The nanobody covered a largely helical surface of the bacterial nucleoid-associated protein GTN53_24590, where acidic side chains surround exposed methionine and leucine next to a glycine-rich loop. The structures described here were computed, and every effect on binding is a prediction, not a measurement.

Target sequence: MAKMPNMNQIMKMAQDMSRKMEEQMDAIEVEGNAGGGMVKVTMNGHKNVLGVEISKEVVDPEDIEMLQDLVTAAVNDALAKVDEQMKDSVGLPGGLPGMPDGFPFPGM

Starting nanobody: QVQLVESGGGLVQVGGSLRLSCVVSGSVFSLRAVGWYRQAPGKRREMVADIFGKGKIFYAGSVKGRFTISRDNAKKTSYLQMNNVKPEDTGVYYCRLVFGPMYWGQGTQVTVSS

Computed backbone of the complex, before any changes:
Amino acid sequence: MAKMPNMNQIMKMAQDMSRKMEEQMDAIEVEGNAGGGMVKVTMNGHKNVLGVEISKEVVDPEDIEMLQDLVTAAVNDALAKVDEQMKDSVGLPGGLPGMPDGFPFPGM
Amino acid sequence: QVQLVESGGGLVQVGGSLRLSCVVSGSVFSLRAVGWYRQAPGKRREMVADIFGKGKIFYAGSVKGRFTISRDNAKKTSYLQMNNVKPEDTGVYYCRLVFGPMYWGQGTQVTVSS
Repeated sequence: MAKMPNMNQIMKMAQDMSRKMEEQMDAIEVEGNAGGGMVKVTMNGHKNVLGVEISKEVVDPEDIEMLQDLVTAAVNDALAKVDEQMKDSVGLPGGLPGMPDGFPFPGM
Repeated sequence: QVQLVESGGGLVQVGGSLRLSCVVSGSVFSLRAVGWYRQAPGKRREMVADIFGKGKIFYAGSVKGRFTISRDNAKKTSYLQMNNVKPEDTGVYYCRLVFGPMYWGQGTQVTVSS
């Protein structure tokens, strides 16, 4: 009996891969920092901002530009950290997580 | 196009001093917000110091009290004075305009010998 993956098995494997990717992205959580921690941005693997913390020391009505600069820098720092962690998390050799190395999808 | 060139790196003994320079060149730009970063071997690039348009300065905790950032807007140059250096200060040092193009130059190597 030839043992070949059918379309239902291929769809299940793709769904499992998609679910594992979502779980990895949900599990990634980083903190972008600026001003030595005076502004902190928390972000997940979906690049959703989960929170912003701002020190009173950088809240100056006469220097709003500094606050804007710090928030921008903290967001960009968080974005860079997500990208770096995503490369570390999904750069595994052998294709789909949880599958034997070298298992290709038909038609890919 | 804006270019940032770091210089002044080299070998320095533990407890010694070294001054790094960041010269900004190219088209129209602003030194409103300049940051210094460093990357040790095998580690992620980390913030060292920032200076803002009205002169407010922030330092990473690991360098506070030992490093001093400054800026000369007429020369379009930022400086990082490194005093009382430690082995953990070893790495490649970079500068950036916080709101300029999001790219990194080659940096300048600082090596702290014991």

Residues are numbered sequentially along each chain, without an antibody numbering scheme. At the start, the binder's CDR1 placed R32 in salt bridges with target E65 and D69. CDR2 set F52, K56 and F58 around target M66, while CDR3 rested V98 and F99 against target A73 and T72, respectively. Each design added one mutation to the baseline, meaning the best design up to that point, and was compared with it.

## Design 1: F58Y

F58Y, in CDR2, likely disfavored complex formation. The binder's phenylalanine had lain against target G35, M38, V58 and M66, a mostly nonpolar patch. Tyrosine adds a hydroxyl that may have lacked room or a polar partner there, but the variant could not be placed reliably enough to tell. The starting design remained the baseline.

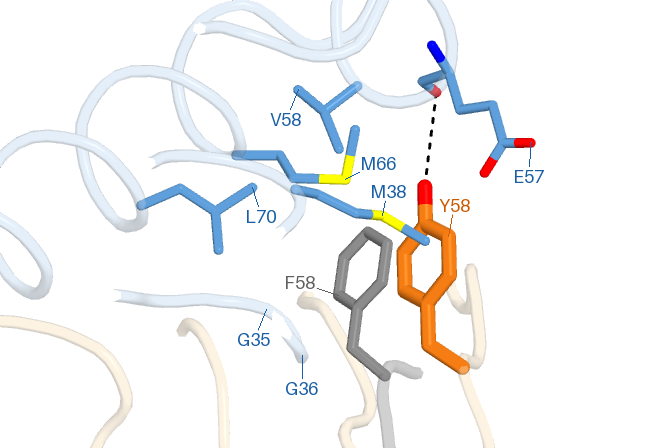
F58Y near target G35, M38, V58 and M66, with the old side chain gray, the new one orange and target residues blue. The close-ups each come from a single predicted structure, whose polar contacts are dashed; some don't hold up in repeat predictions, and the text doesn't count them.

## Design 2: F99A

The F99A substitution in CDR3 enhanced predicted affinity for the target. The phenylalanine had touched target T72, whereas alanine reached both T72 and D69. Removing a bulky ring may have let the loop settle closer to this polar part of the helix. F99A was carried forward.

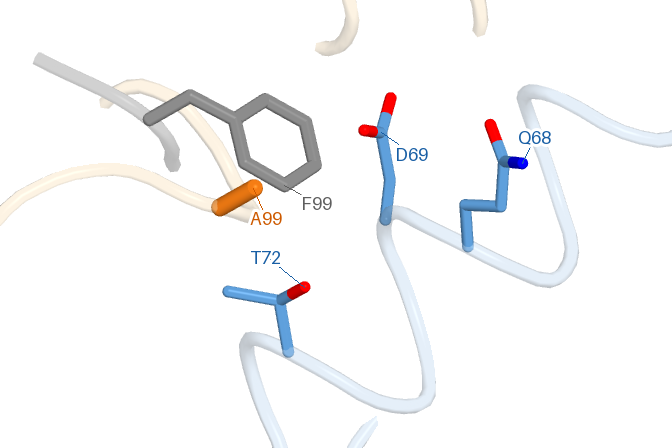
F99A beside target Q68, D69 and T72.

## Design 3: V98K

V98K, also in CDR3, greatly weakened predicted affinity. Valine had only grazed target D69 and A73, and the lysine variant had no dependable bound arrangement. Although a positive charge might seem suited to an acidic target, this position may have been too enclosed to accommodate one. V98 was retained.

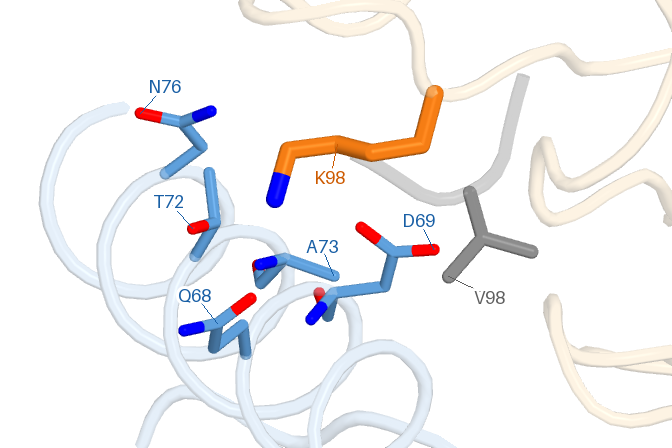
V98K laid onto the earlier design's pose, near target D69, T72, A73 and N76.

## Design 4: F58I

For F58I, the computed result was tighter binding. Phenylalanine had spread across target M38, E57, V58 and M66 in the baseline, while isoleucine sat against G35 and M38. Given the earlier tyrosine result, a compact hydrophobic side chain seemed to fit better beside the target's loop than a ring did. The baseline became F58I/F99A.

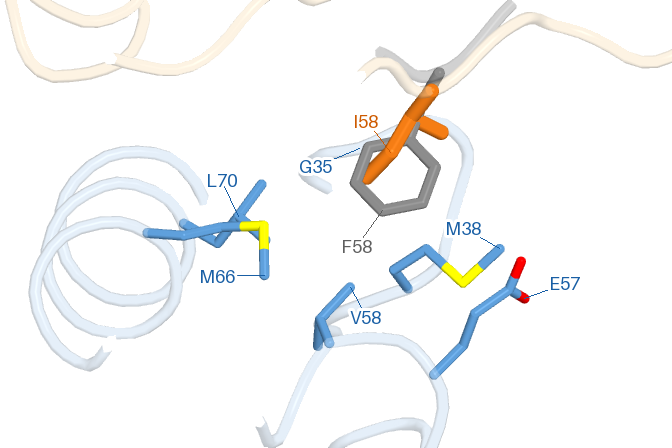
F58I among target G35, M38, E57, V58 and M66.

## Design 5: K56W

K56W, in CDR2, likely disfavored complex formation strongly. Lysine had leaned on target M66, and tryptophan extended that contact to target V58, but the nanobody shifted. Binder F52, K54 and V98 made new contacts, while M47 left target G35 and A99 left target D69 and T72. Accommodating the large ring apparently cost more than it gained, and K56 stayed.

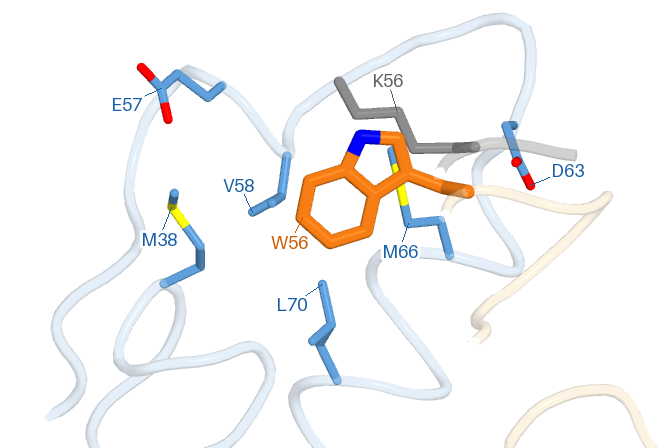
K56W near target E57, V58, D63 and M66.

## Design 6: K56L

The K56L substitution reduced predicted affinity. Leucine kept the contact with target M66 and added M38, but the nanobody again moved. Binder R44 gained a salt bridge to target E84, while binder M47, F52 and A99 lost contact with target G35, M66 and D69, respectively. Extra hydrophobic contact here seemed to pull the binder out of register, and the mutation was dropped.

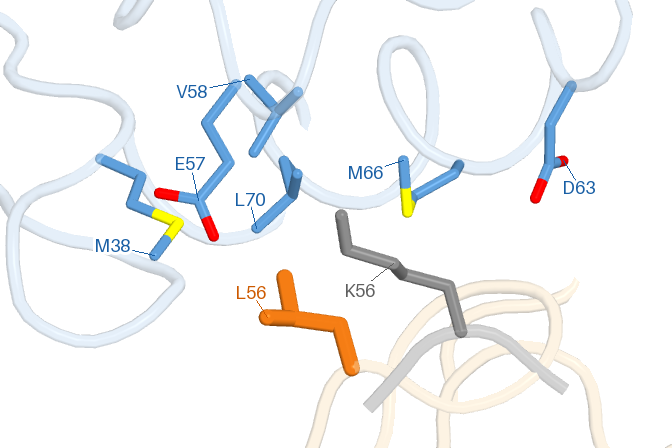
K56L near target M38, V58 and M66.

## Design 7: V98L

V98L improved predicted affinity. Where valine had merely brushed target D69 and A73, leucine rested firmly on A73. Binder A99 lost target T72, but binder R96 now lay against A73 and hydrogen-bonded to its backbone, and binder D50 hydrogen-bonded to the backbone of target G35. Leucine's longer reach plausibly seated the nanobody so that these bonds could form. The baseline became F58I/V98L/F99A.

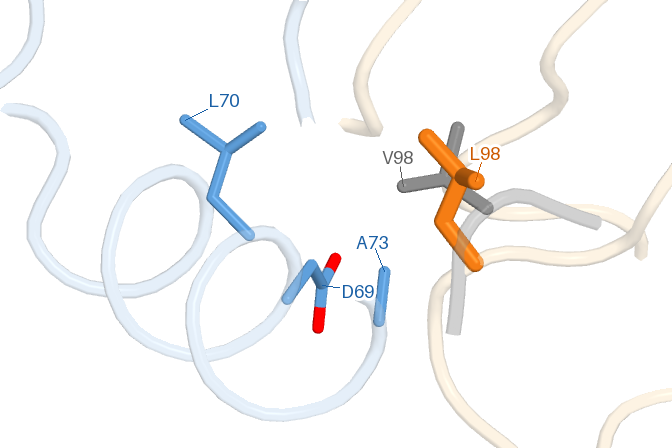
V98L facing target D69, L70 and A73.

## Design 8: V28I

Computed binding was essentially unaltered by V28I. Neither valine nor isoleucine at this CDR1 position made a lasting contact with the target, so the extra carbon presumably had nothing to act on. The baseline kept V28.

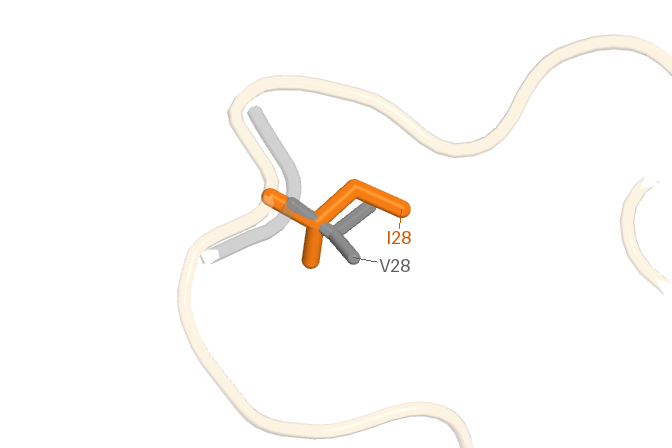
V28I, with no target residue close enough to be drawn.

## Design 9: F52V

F52V, in CDR2, likely disfavored complex formation by a wide margin. The ring had covered target M66 and L70, whereas valine touched M66 and D69. Binder I58 took up L70, and binder G53 and K54 gained backbone hydrogen bonds, but the D50 and R96 bonds disappeared, as did A33's contact with target D69. Valine was probably too small to replace the ring, so F52 remained.

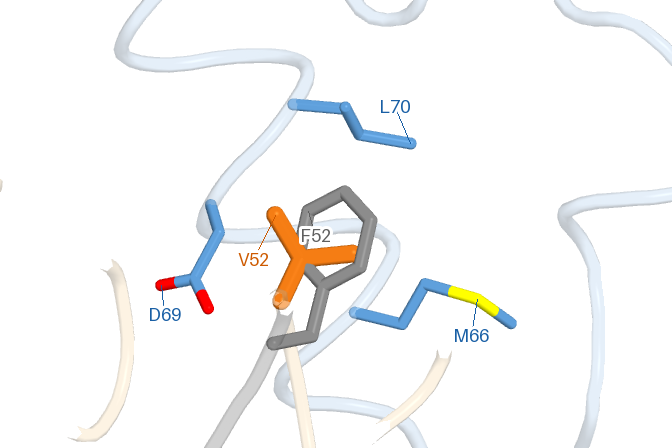
F52V beside target M66, D69 and L70.

## Design 10: R96F

The R96F substitution in CDR3 sharply reduced predicted affinity. Arginine had touched target A73 and hydrogen-bonded to its backbone. Phenylalanine, whose side chain cannot donate that bond, found no steady contact. Binder M102 moved onto A73, among other rearrangements, and binder D50 lost its bond to target G35. This suggested that R96 helped hold the wider interface in place, and it was kept.

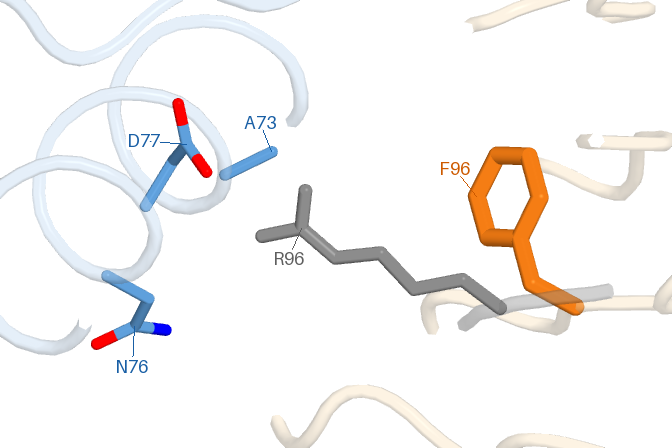
R96F near target A73, N76 and D77.

## Design 11: D50R

D50R, in CDR2, severely weakened predicted affinity. The aspartate had hydrogen-bonded to the backbone of target G35, and with arginine no trustworthy pose emerged. Replacing a short acceptor with a long, positive donor probably both broke that bond and crowded the target's loop. The baseline was unchanged.

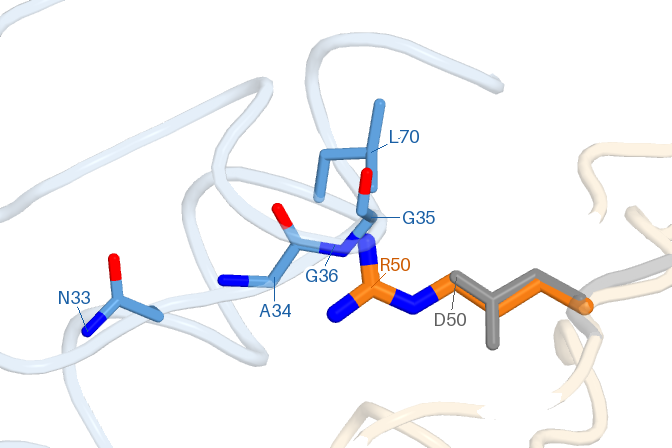
D50R laid onto the earlier design's pose, near target A34, G35, G36 and L70.

## Design 12: I58P

Much weaker binding was computed for I58P. Isoleucine by now made only light contact with target G35, M38 and V58, yet the proline variant could not be positioned with confidence. Proline restricts the backbone and lacks an amide hydrogen, so it may have distorted the binder's own strand. I58 stayed.

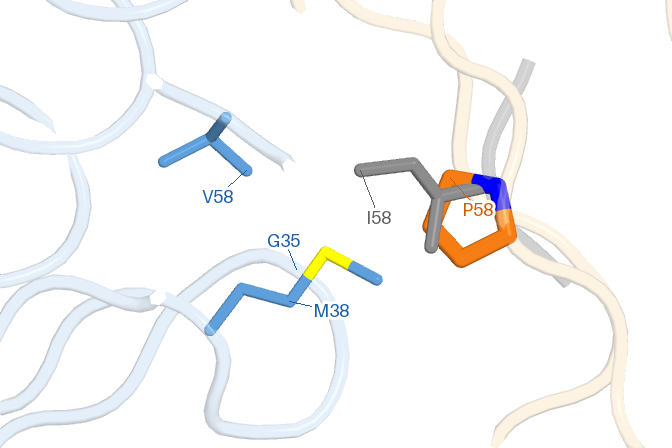
I58P beside target G35, M38 and V58.

## Design 13: A33V

A33V, in CDR1, likely disfavored complex formation heavily. Valine touched target D69 just as alanine had, but binder D50 lost its bond to target G35 and binder R96 came away from target A73. The added methyl groups may have acted as a wedge between the proteins. The mutation was not carried forward.

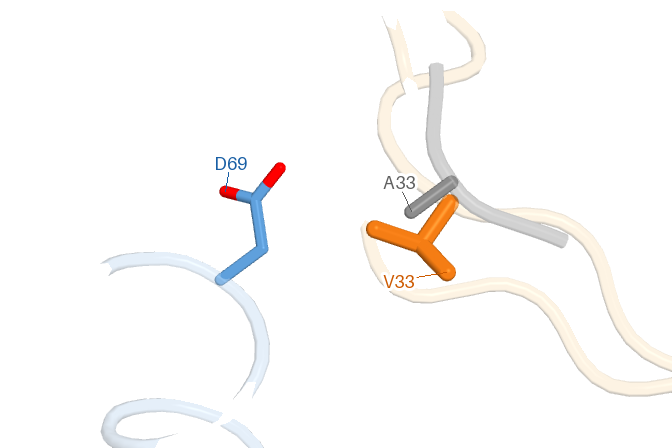
A33V at target D69, with the old binder laid onto the new pose.

## Design 14: L98I

The L98I substitution lowered predicted affinity. Leucine had sat on target A73, whereas isoleucine met target D69 instead, and the hydrogen bonds from binder D50 and R96 were lost. Like the original valine, isoleucine branches next to the backbone, which suggested that shape mattered here as well as hydrophobicity. L98 was retained.

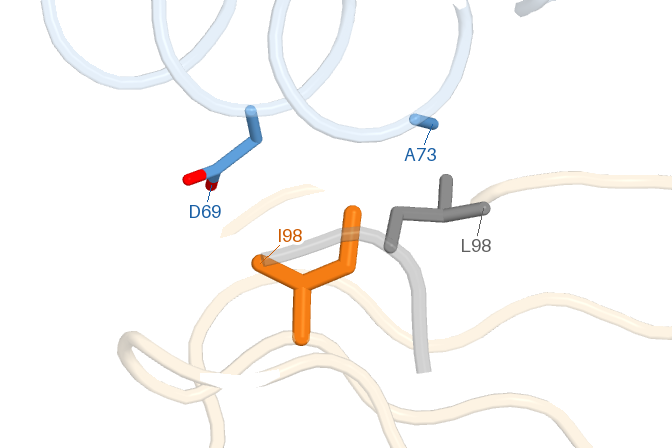
L98I near target D69 and A73.

## Design 15: F52W

F52W greatly weakened predicted affinity. Phenylalanine had fitted against target M66 and L70, but the tryptophan variant gave no reliable placement. Its larger double ring may have overfilled the space, although there were no dependable contacts to confirm this. The baseline stood.

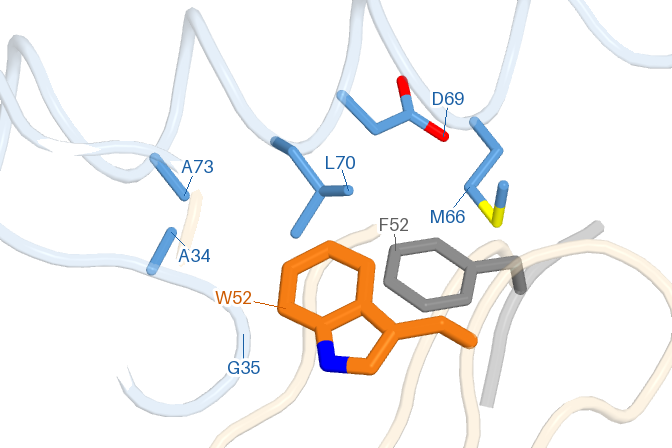
F52W among target G35, M66, D69, L70 and A73.

## Design 16: K56T

With K56T, computed binding was about the same. Threonine touched target M66 as lysine had, so the positive charge appeared dispensable. Together with the tryptophan and leucine results, this suggested that the position tolerated polar side chains better than large hydrophobic ones. With no clear gain, the baseline kept K56.

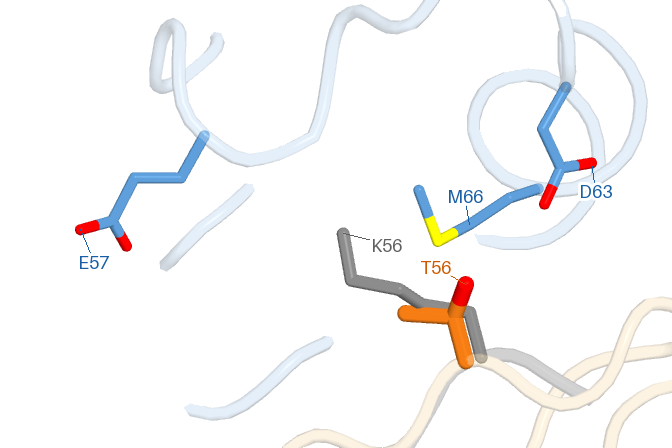
K56T near target E57, D63 and M66.

## Design 17: F52L

F52L likely disfavored complex formation strongly. Leucine preserved the ring's contacts with target M66 and L70 and added D69, and binder G53 gained a backbone hydrogen bond to D69. However, binder A33 left that residue, K54 lost its bond to target E62, and R32 no longer lay against target E65. Phenylalanine's flat shape apparently set the spacing for its neighbors, and it stayed.

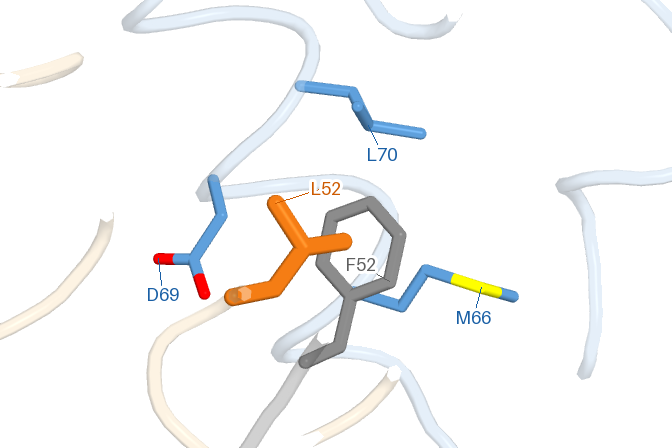
F52L against target M66, D69 and L70.

## Design 18: A33T

The A33T substitution markedly reduced predicted affinity. Alanine had sat against target D69, and the threonine variant's pose was too uncertain to interpret. A hydroxyl could in principle bond to aspartate, but the similar outcome with valine pointed to a lack of room for a branched side chain. A33 remained.

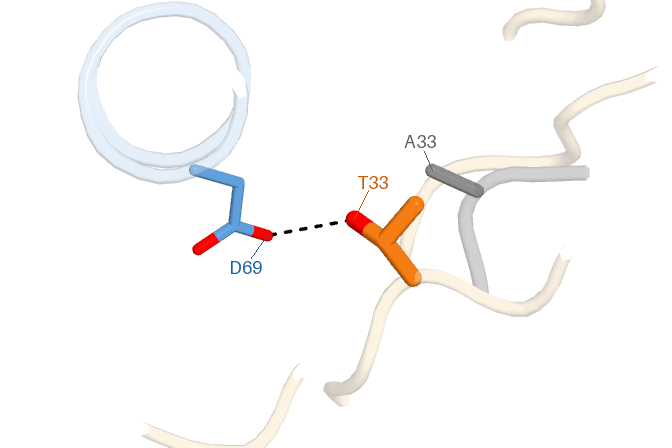
A33T beside target D69.

## Design 19: M102D

M102D, in CDR3, weakened predicted affinity. Both side chains touched target N76, so the contacts did not explain the difference. A negative charge near target D77 may have been unfavorable, or methionine's nonpolar surface may have been missed. The mutation was dropped.

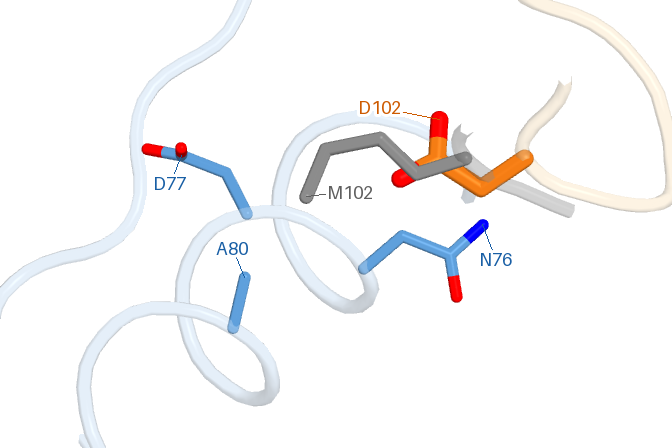
M102D near target N76, D77 and A80.

## Overall result

The best design was F58I/V98L/F99A. It had a confidently modelled interface and was predicted to bind far better than the starting nanobody.

Final sequence: QVQLVESGGGLVQVGGSLRLSCVVSGSVFSLRAVGWYRQAPGKRREMVADIFGKGKIIYAGSVKGRFTISRDNAKKTSYLQMNNVKPEDTGVYYCRLLAGPMYWGQGTQVTVSS

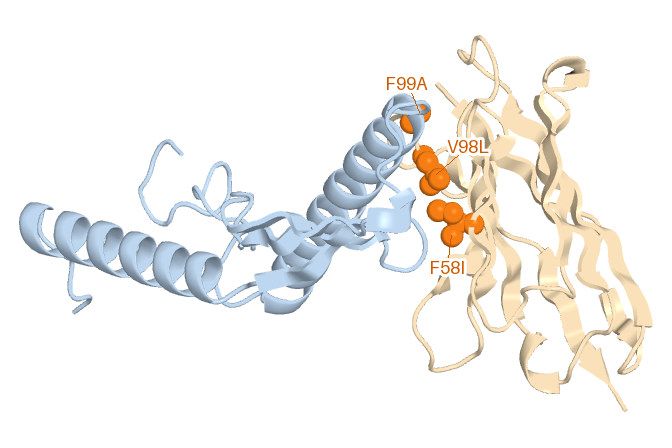
The whole final complex, with the target pale blue, the binder pale orange and side chains that differ from the start shown as orange spheres.

## What the target wants from a binder

The predictions favored a close fit along the target's helix and adjacent glycine-rich loop. At the center, binder position 52 called for phenylalanine over target M66 and L70, and position 33 for a tiny alanine against target D69. Leucine at 98 suited target A73 and came with hydrogen bonds from binder R96 and D50 to the backbone of target A73 and G35. Isoleucine at 58 and alanine at 99 each did better than phenylalanine, while position 56 accepted lysine or threonine.

Other binder contacts in the final model were not tested by mutation. R32 formed salt bridges with target E65 and D69, K54 bonded to the backbone of target E62, M47 covered target G35 and G36, and the backbone of G100 bonded to target N76.

The predictions argued against resizing positions 33 and 52, replacing D50 or R96, and placing large hydrophobic residues at 56, tyrosine or proline at 58, or aspartate at 102. Despite the target's acidity, positive charge at 50 or 98 was strongly disfavored. A mutation's new contacts were a poor guide when it also disturbed those of its neighbors.